# Mutating a minibinder against a LuxR-family bacterial regulatory protein

Target sequence: MKFTKFIKPELEQIKENANFTEEEERIFSLLCRGFSQKQISTKENLSLRTIEYRVRDIKDKIERTGVFDWMKKNC

Starting binder sequence: SNFSLADYAQALLDFARAIGAGDRREIRRLLERFLGQRLSDAEFEKAAAIVIDNVRFAMQGPPTDTDGEFFRRVIEYIARQLQ

Predicted complex (target, then binder):
């Protein structure tokens, strides 16, 4: 997966600006801890297909936060 | 910057052990090594708070093949905070 762990200040930028749903926040938290989508599917009792769709939407929301531009300036 | 990504991945584990043991002397030694500088007590307290927070967060999940890149960013962020 292309999803990588974020350091705490990156997480704060994302949490303030991403507007995650409750479900997205749970899945995002697991992704940030390094769980695979298959592991998340098992933990959330959702199909892998459903997790794939949620992760796509989560990534789009993360990109809109500007966190990757912030990382270039601060890391 | 003379550390590899593998060095940073191992450093994450070494910090986790020192943090779990409450070994602040080892945390200071590791920080000074990876930052490449001696730390005042004030600088140490600031750097330690940041590294402890990020290591504890990272250790909540399984190891990943991007842990070295993650920990390099933690160190680089700390270096900027001390400037």
């Amino acid at each position: 997966m292309k999803f990588t762990k974020f350091i705490k200040p990156e997480l704060e930028q994302i949490k303030e600006n991403a507007n995650f749903t409750e479900e997205e926040e749970r899945i995002f938290s697991l992704l940030c801890r390094g769980f695979s989508q298959k592991q998340i599917s098992t933990k959330e009792n959702l199909s892998l297909r459903t997790i794939e769709y949620r992760v796509r939407d989560i990534k789009d929301k993360i990109e809109r936060t500007g966190v990757f531009d912030w990382m270039k300036k601060n890391c | 910057s003379n550390f590899s990504l593998a060095d940073y991945a191992q450093a994450l584990l070494d910090f986790a052990r020192a943090i779990g043991a409450g070994d602040r002397r080892e945390i200071r030694r590791l920080l000074e090594r990876f930052l490449g500088q001696r730390l005042s007590d004030a600088e140490f307290e600031k750097a330690a708070a940041i590294v402890i927070d990020n290591v504890r967060f990272a250790m909540q999940g399984p190891p990943t093949d991007t842990d070295g890149e993650f920990f390099r960013r933690v160190i680089e962020y700390i270096a900027r905070q001390l400037q």

All structures and outcomes here come from computational prediction rather than measurement, and real binding may differ.

## Helices 3 and 4 of the binder

The first mutant, with glycine in place of Asn54 and lysine in place of Arg80, was predicted to be strongly deleterious. In the starting binder, Asn54 on helix 3 had hydrogen-bonded to the backbone of target Lys8, and Arg80 on helix 4 to that of target Lys73. The mutant could not be placed reliably on the target, so its contacts offered no explanation. The starting design remained the incumbent, the best design so far and the parent of the next mutant.

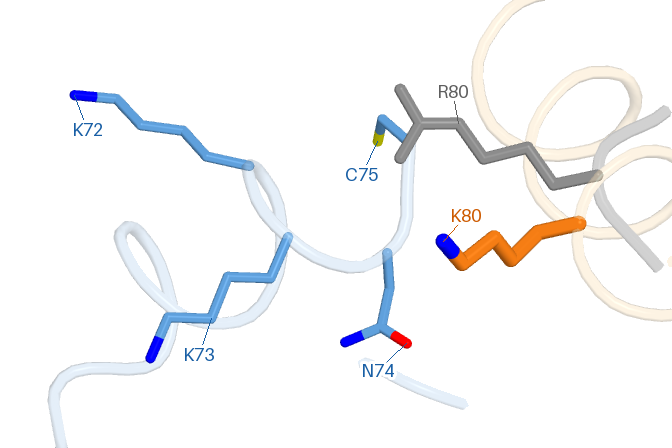
Lysine (orange, new) in place of binder Arg80 (gray, old), with target Lys73, Asn74 and Cys75 in blue. Throughout, dashed lines are the polar contacts of just the one model drawn; the description keeps to bonds found in a majority of the models.

Arginine in place of Ala58, with leucine in place of Phe71, outperformed the incumbent in silico, and both mutations were carried forward. Ala58 had hydrogen-bonded through its backbone to target Lys5, whereas the longer arginine lay against target Thr4 and bonded to its backbone. Nearby contacts shifted: binder Phe57 reached target Arg33, and binder Asp67 lost its salt bridge to Lys5. Position 71 made no steady target contact, so Arg58 seemed the likelier contributor, although neither mutation was tested alone.

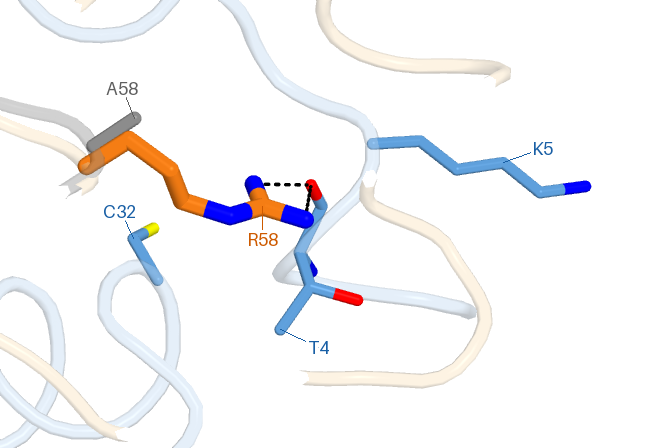
Arginine in place of binder Ala58, with target Thr4, Lys5 and Cys32.

A mutant with arginine in place of Asp53 and glutamine in place of Phe70 was predicted to be neutral and was not kept. Position 53 lost its salt bridge to target Lys8. Gln70 preserved the ring's contact with target Ile7 and added a hydrogen bond to the backbone of target Phe6. Either the salt bridge was dispensable or new contacts offset its loss.

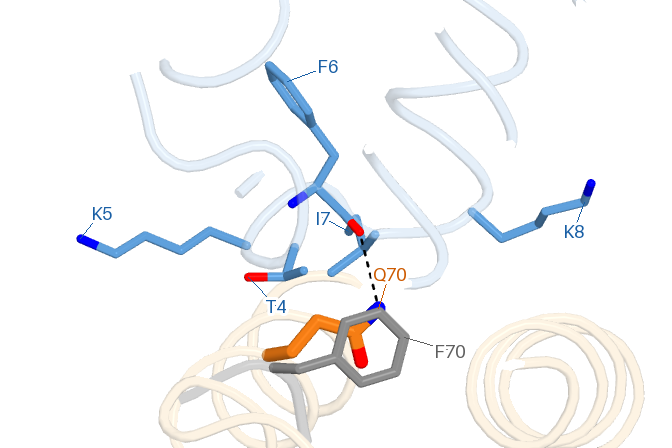
Glutamine in place of binder Phe70, with target Lys5, Phe6 and Ile7.

With arginine in place of Ala9 and aspartate in place of Thr66, the next mutant was expected to be a stronger binder and became the incumbent. Like threonine, Asp66 hydrogen-bonded to target Thr4, but its negative charge also allowed a salt bridge to target Lys2, which binder Asp65 gave up. This pairing may have been better placed. Position 9, on helix 1, had no steady target contact before or after, though an indirect effect remained possible.

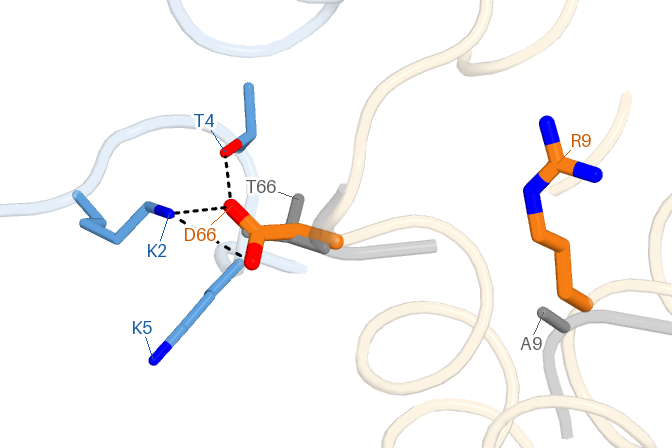
Aspartate in place of binder Thr66 and arginine in place of binder Ala9, with target Lys2, Thr4 and Lys5.

## The target patch around Leu11 and Cys32

Threonine in place of Asn54, with tyrosine in place of Phe57, underperformed the incumbent by a wide margin in silico. Thr54 lost the hydrogen bond to the backbone of target Lys8. Phe57 had nestled among target Lys8, Leu11, Cys32 and Arg33, but tyrosine kept only Leu11 and Arg33. Threonine's shorter reach, tyrosine's extra hydroxyl or both could have unsettled helix 3.

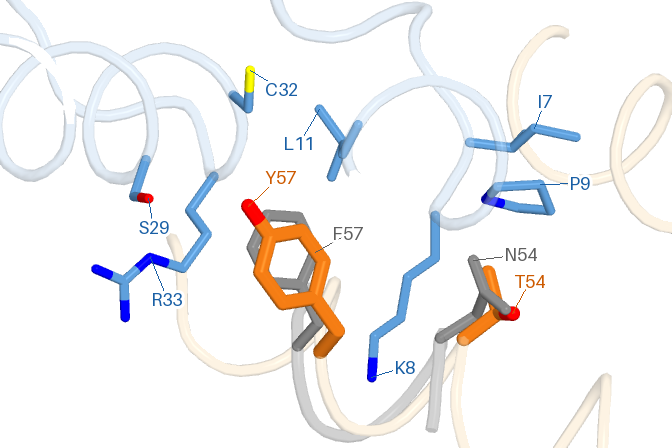
Tyrosine in place of binder Phe57 and threonine in place of binder Asn54, with target Lys8, Leu11, Cys32 and Arg33.

Aspartate in place of Phe57, with threonine in place of Asp66, was expected to give a much weaker binder. Asp57 only grazed target Lys8 and Leu11, suggesting that a small, charged group could not cover this largely nonpolar patch. The return to Thr66 also removed that position's salt bridge to target Lys2, while preserving hydrogen bonding to Thr4.

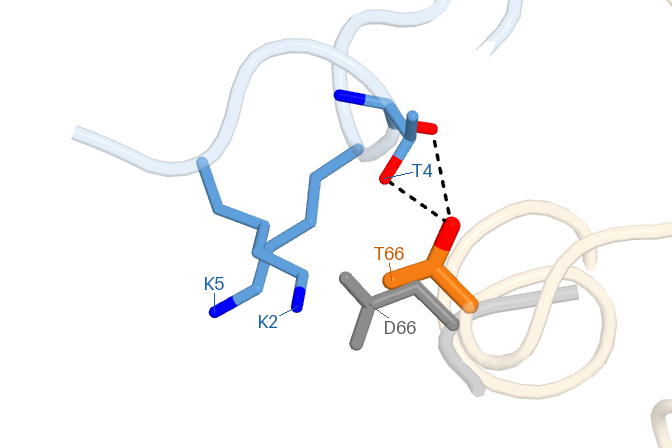
Threonine in place of binder Asp66, with target Lys2, Thr4 and Lys5.

The mutant carrying arginine in place of Phe57 and leucine in place of Arg80 was predicted to be highly deleterious. No dependable model of the complex emerged. Arg80 had rested against target Cys75 in the incumbent, and a positive charge at position 57 might have been repelled by target Lys8 and Arg33, but the cause remained uncertain.

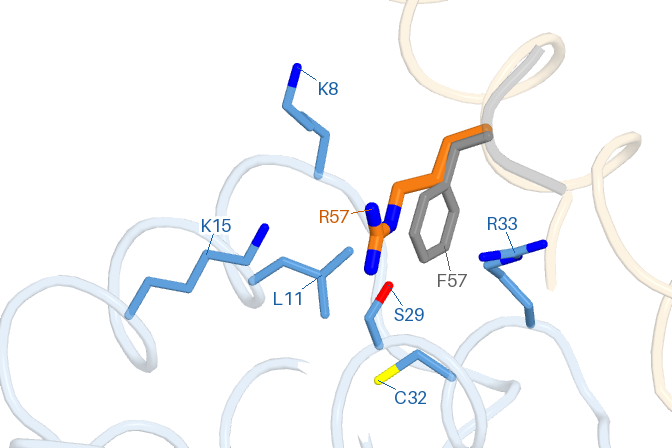
Arginine in place of binder Phe57, with target Lys8, Leu11, Cys32 and Arg33.

## The binder's loop and flanking polar contacts

Tyrosine in place of Pro62, with alanine in place of Arg73, underperformed in silico. In the loop, Tyr62 retained proline's contacts with target Gly34 and Phe35, reached Gln39 and formed a backbone-to-backbone hydrogen bond with Arg33. Ala73, however, lost arginine's salt bridge to target Glu10 and its hydrogen bond to the backbone of target Lys5. These losses probably outweighed any gain in the loop.

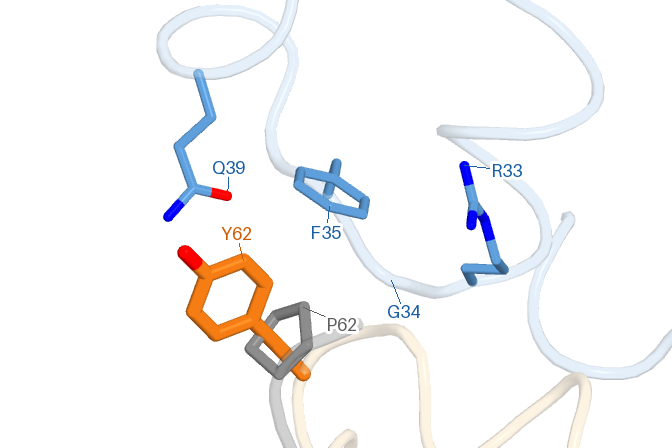
Tyrosine in place of binder Pro62, with target Arg33, Gly34, Phe35 and Gln39.

With glutamine in place of Asp53 and tryptophan in place of Asp66, a far weaker binder was expected. Gln53 still touched target Lys8, and Trp66 target Lys2 and Lys5, but both salt bridges disappeared, along with the hydrogen bond from position 66 to target Thr4. Packing alone appeared to be a poor substitute for charge pairing along this lysine-rich stretch.

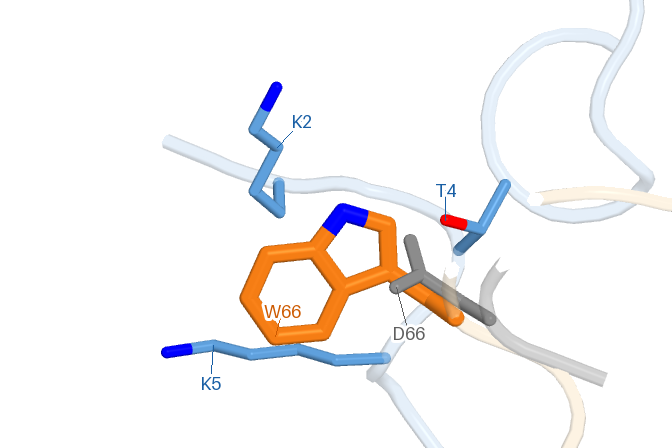
Tryptophan in place of binder Asp66, with target Lys2, Thr4 and Lys5.

Valine in place of Asn54, together with aspartate in place of Gln60, was predicted to be severely deleterious. Gln60 had hydrogen-bonded to target Arg33, and aspartate might in principle have paired with that residue, but the mutant's position on the target was too uncertain to tell. Valine's nonpolar side chain could not hydrogen-bond to the backbone of target Lys8, a plausible cause of the decline.

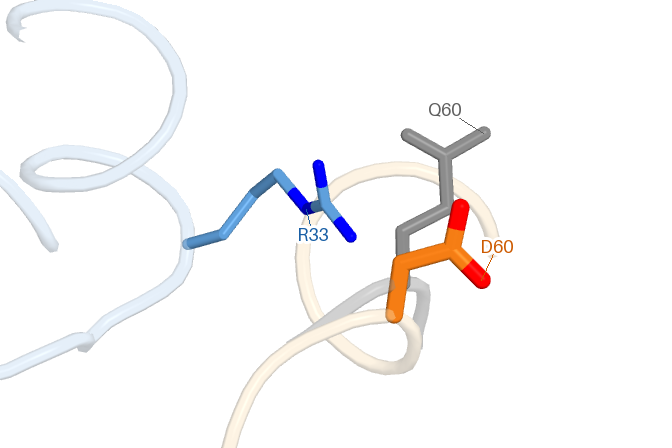
Aspartate in place of binder Gln60, with target Arg33.

## Along the target segment from Lys5 to Leu11

A mutant with glutamate in place of Asn54 and tyrosine in place of Val74 greatly underperformed in silico. Glu54 touched target Lys8 without bonding to its backbone. Tyr74 made such a bond instead and kept valine's contact with target Ile7. Meanwhile, binder Phe57 lost target Lys8, and binder Phe70 lost target Phe6 and Ile7, suggesting that the larger side chains crowded their neighbors.

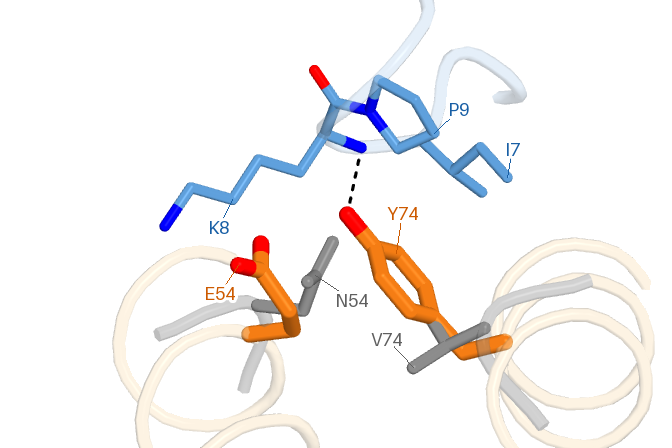
Tyrosine in place of binder Val74 and glutamate in place of binder Asn54, with target Ile7, Lys8 and Pro9.

Glutamate in place of Asp53 and glutamine in place of Arg73 were together expected to yield a weaker binder. Despite keeping the negative charge, Glu53 met target Lys8 without a salt bridge. Gln73 merely brushed target Lys5, Ile7 and Glu10, apparently lacking the length and charge needed for arginine's polar contacts.

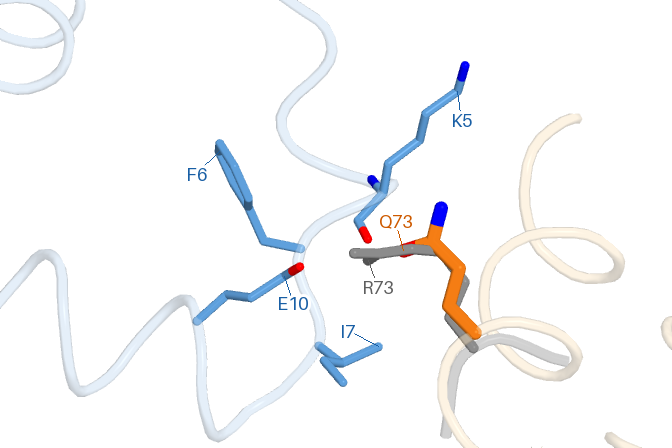
Glutamine in place of binder Arg73, with target Lys5, Ile7 and Glu10.

For isoleucine in place of Phe57 with tyrosine in place of Phe70, the predicted effect was strongly deleterious. Ile57 retained target Lys8 but lost Leu11, Cys32 and Arg33, and binder Gln60 lost its hydrogen bond to Arg33. Since Tyr70 still lay against target Phe6 and Ile7, position 57 was the likelier cause, implying that hydrophobicity without a broad ring was insufficient there.

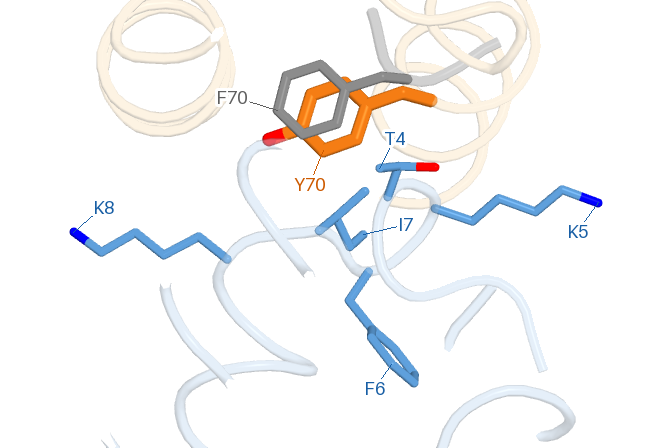
Tyrosine in place of binder Phe70, with target Lys5, Phe6 and Ile7.

Aspartate in place of Asn54, with leucine in place of Phe70, roughly matched the incumbent in silico and did not replace it. Aspartate, nearly identical to asparagine in shape, preserved the hydrogen bond to the backbone of target Lys8, which probably explained its tolerance. Leu70 covered target Phe6 and Ile7 and also reached Lys5, while binder Arg58 lost its hold on target Thr4.

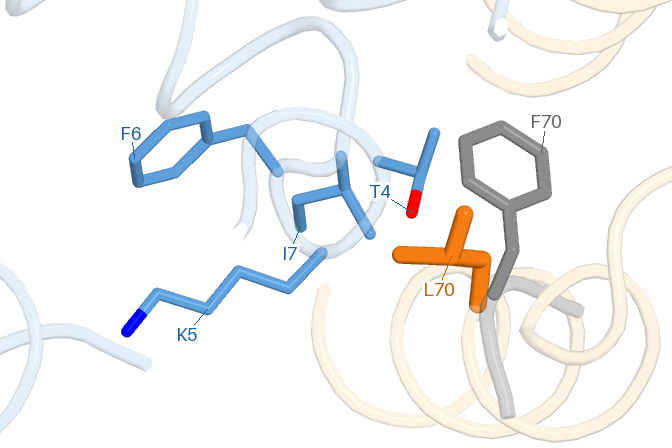
Leucine in place of binder Phe70, with target Lys5, Phe6 and Ile7.

Tryptophan in place of Phe57, with tyrosine in place of Glu69, was predicted to be neutral, leaving the incumbent unchanged. Trp57 touched the same target residues as phenylalanine, consistent with a patch that accepted a broad aromatic face. Tyr69 stayed against target Lys5 but gave up the salt bridge, at no evident net cost.

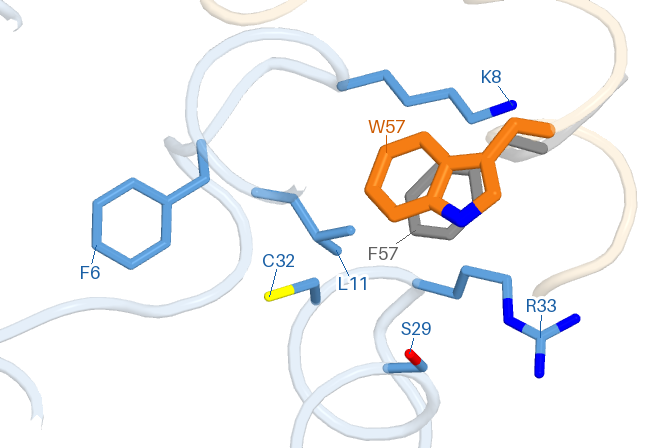
Tryptophan in place of binder Phe57, with target Lys8, Leu11, Cys32 and Arg33.

The mutant with isoleucine in place of Glu69 and asparagine in place of Val74 was expected to be a weaker binder. Ile69 still touched target Lys5, without the salt bridge, and binder Asn74 still touched target Ile7. Because the preceding mutant had tolerated losing that bridge, a polar amide against nonpolar Ile7 seemed the more probable liability.

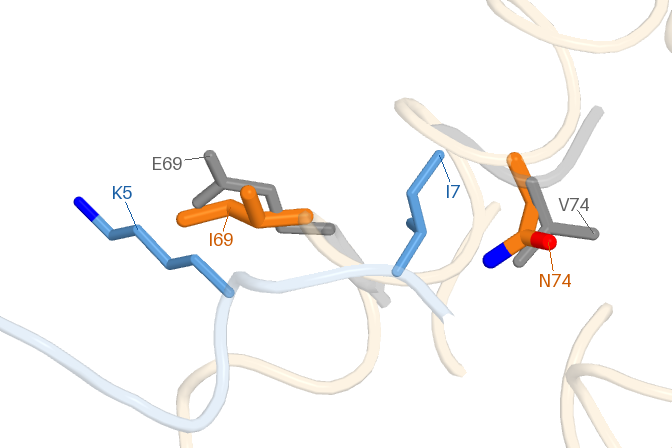
Isoleucine in place of binder Glu69 and asparagine in place of binder Val74, with target Lys5 and Ile7.

## The interface as a whole

The best design carried arginine in place of both Ala9 and Ala58, aspartate in place of Thr66, and leucine in place of Phe71. It far outperformed the starting binder in silico, and its interface was predicted with confidence.

Final binder sequence: SNFSLADYRQALLDFARAIGAGDRREIRRLLERFLGQRLSDAEFEKAAAIVIDNVRFRMQGPPTDDDGEFLRRVIEYIARQLQ

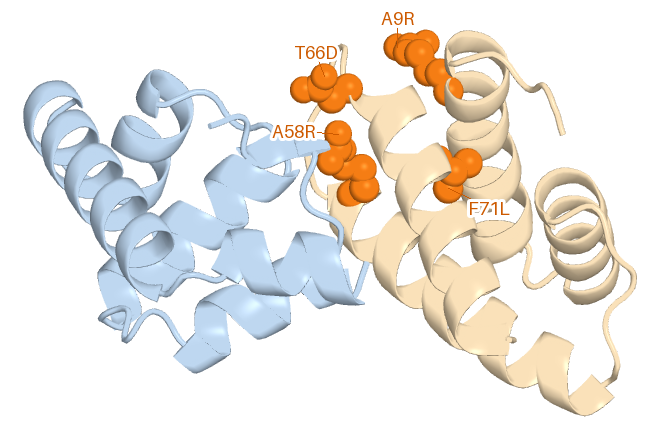
The final complex, with the target pale blue, the binder pale orange and side chains that differ from the start as orange spheres.

Because mutations came in pairs, preferences at individual positions remained inferences. On binder helix 3, the predictions favored phenylalanine or tryptophan at 57 against target Leu11 and Cys32, asparagine or aspartate at 54 for the backbone of target Lys8, and arginine at 58 beside target Thr4. On helix 4, they favored aspartate at 66 for target Lys2, arginine at 73 for target Glu10 and the Lys5 backbone, and compact, nonpolar valine at 74 against target Ile7. Binder positions 69 and 70 appeared more permissive.

The predictions argued against charged or nonaromatic residues at 57, a different side-chain shape at 54, shorter uncharged residues at 73, and added bulk or polarity at 74. They also disfavored removing the acids at 53 and 66 together, since both paired with target lysines.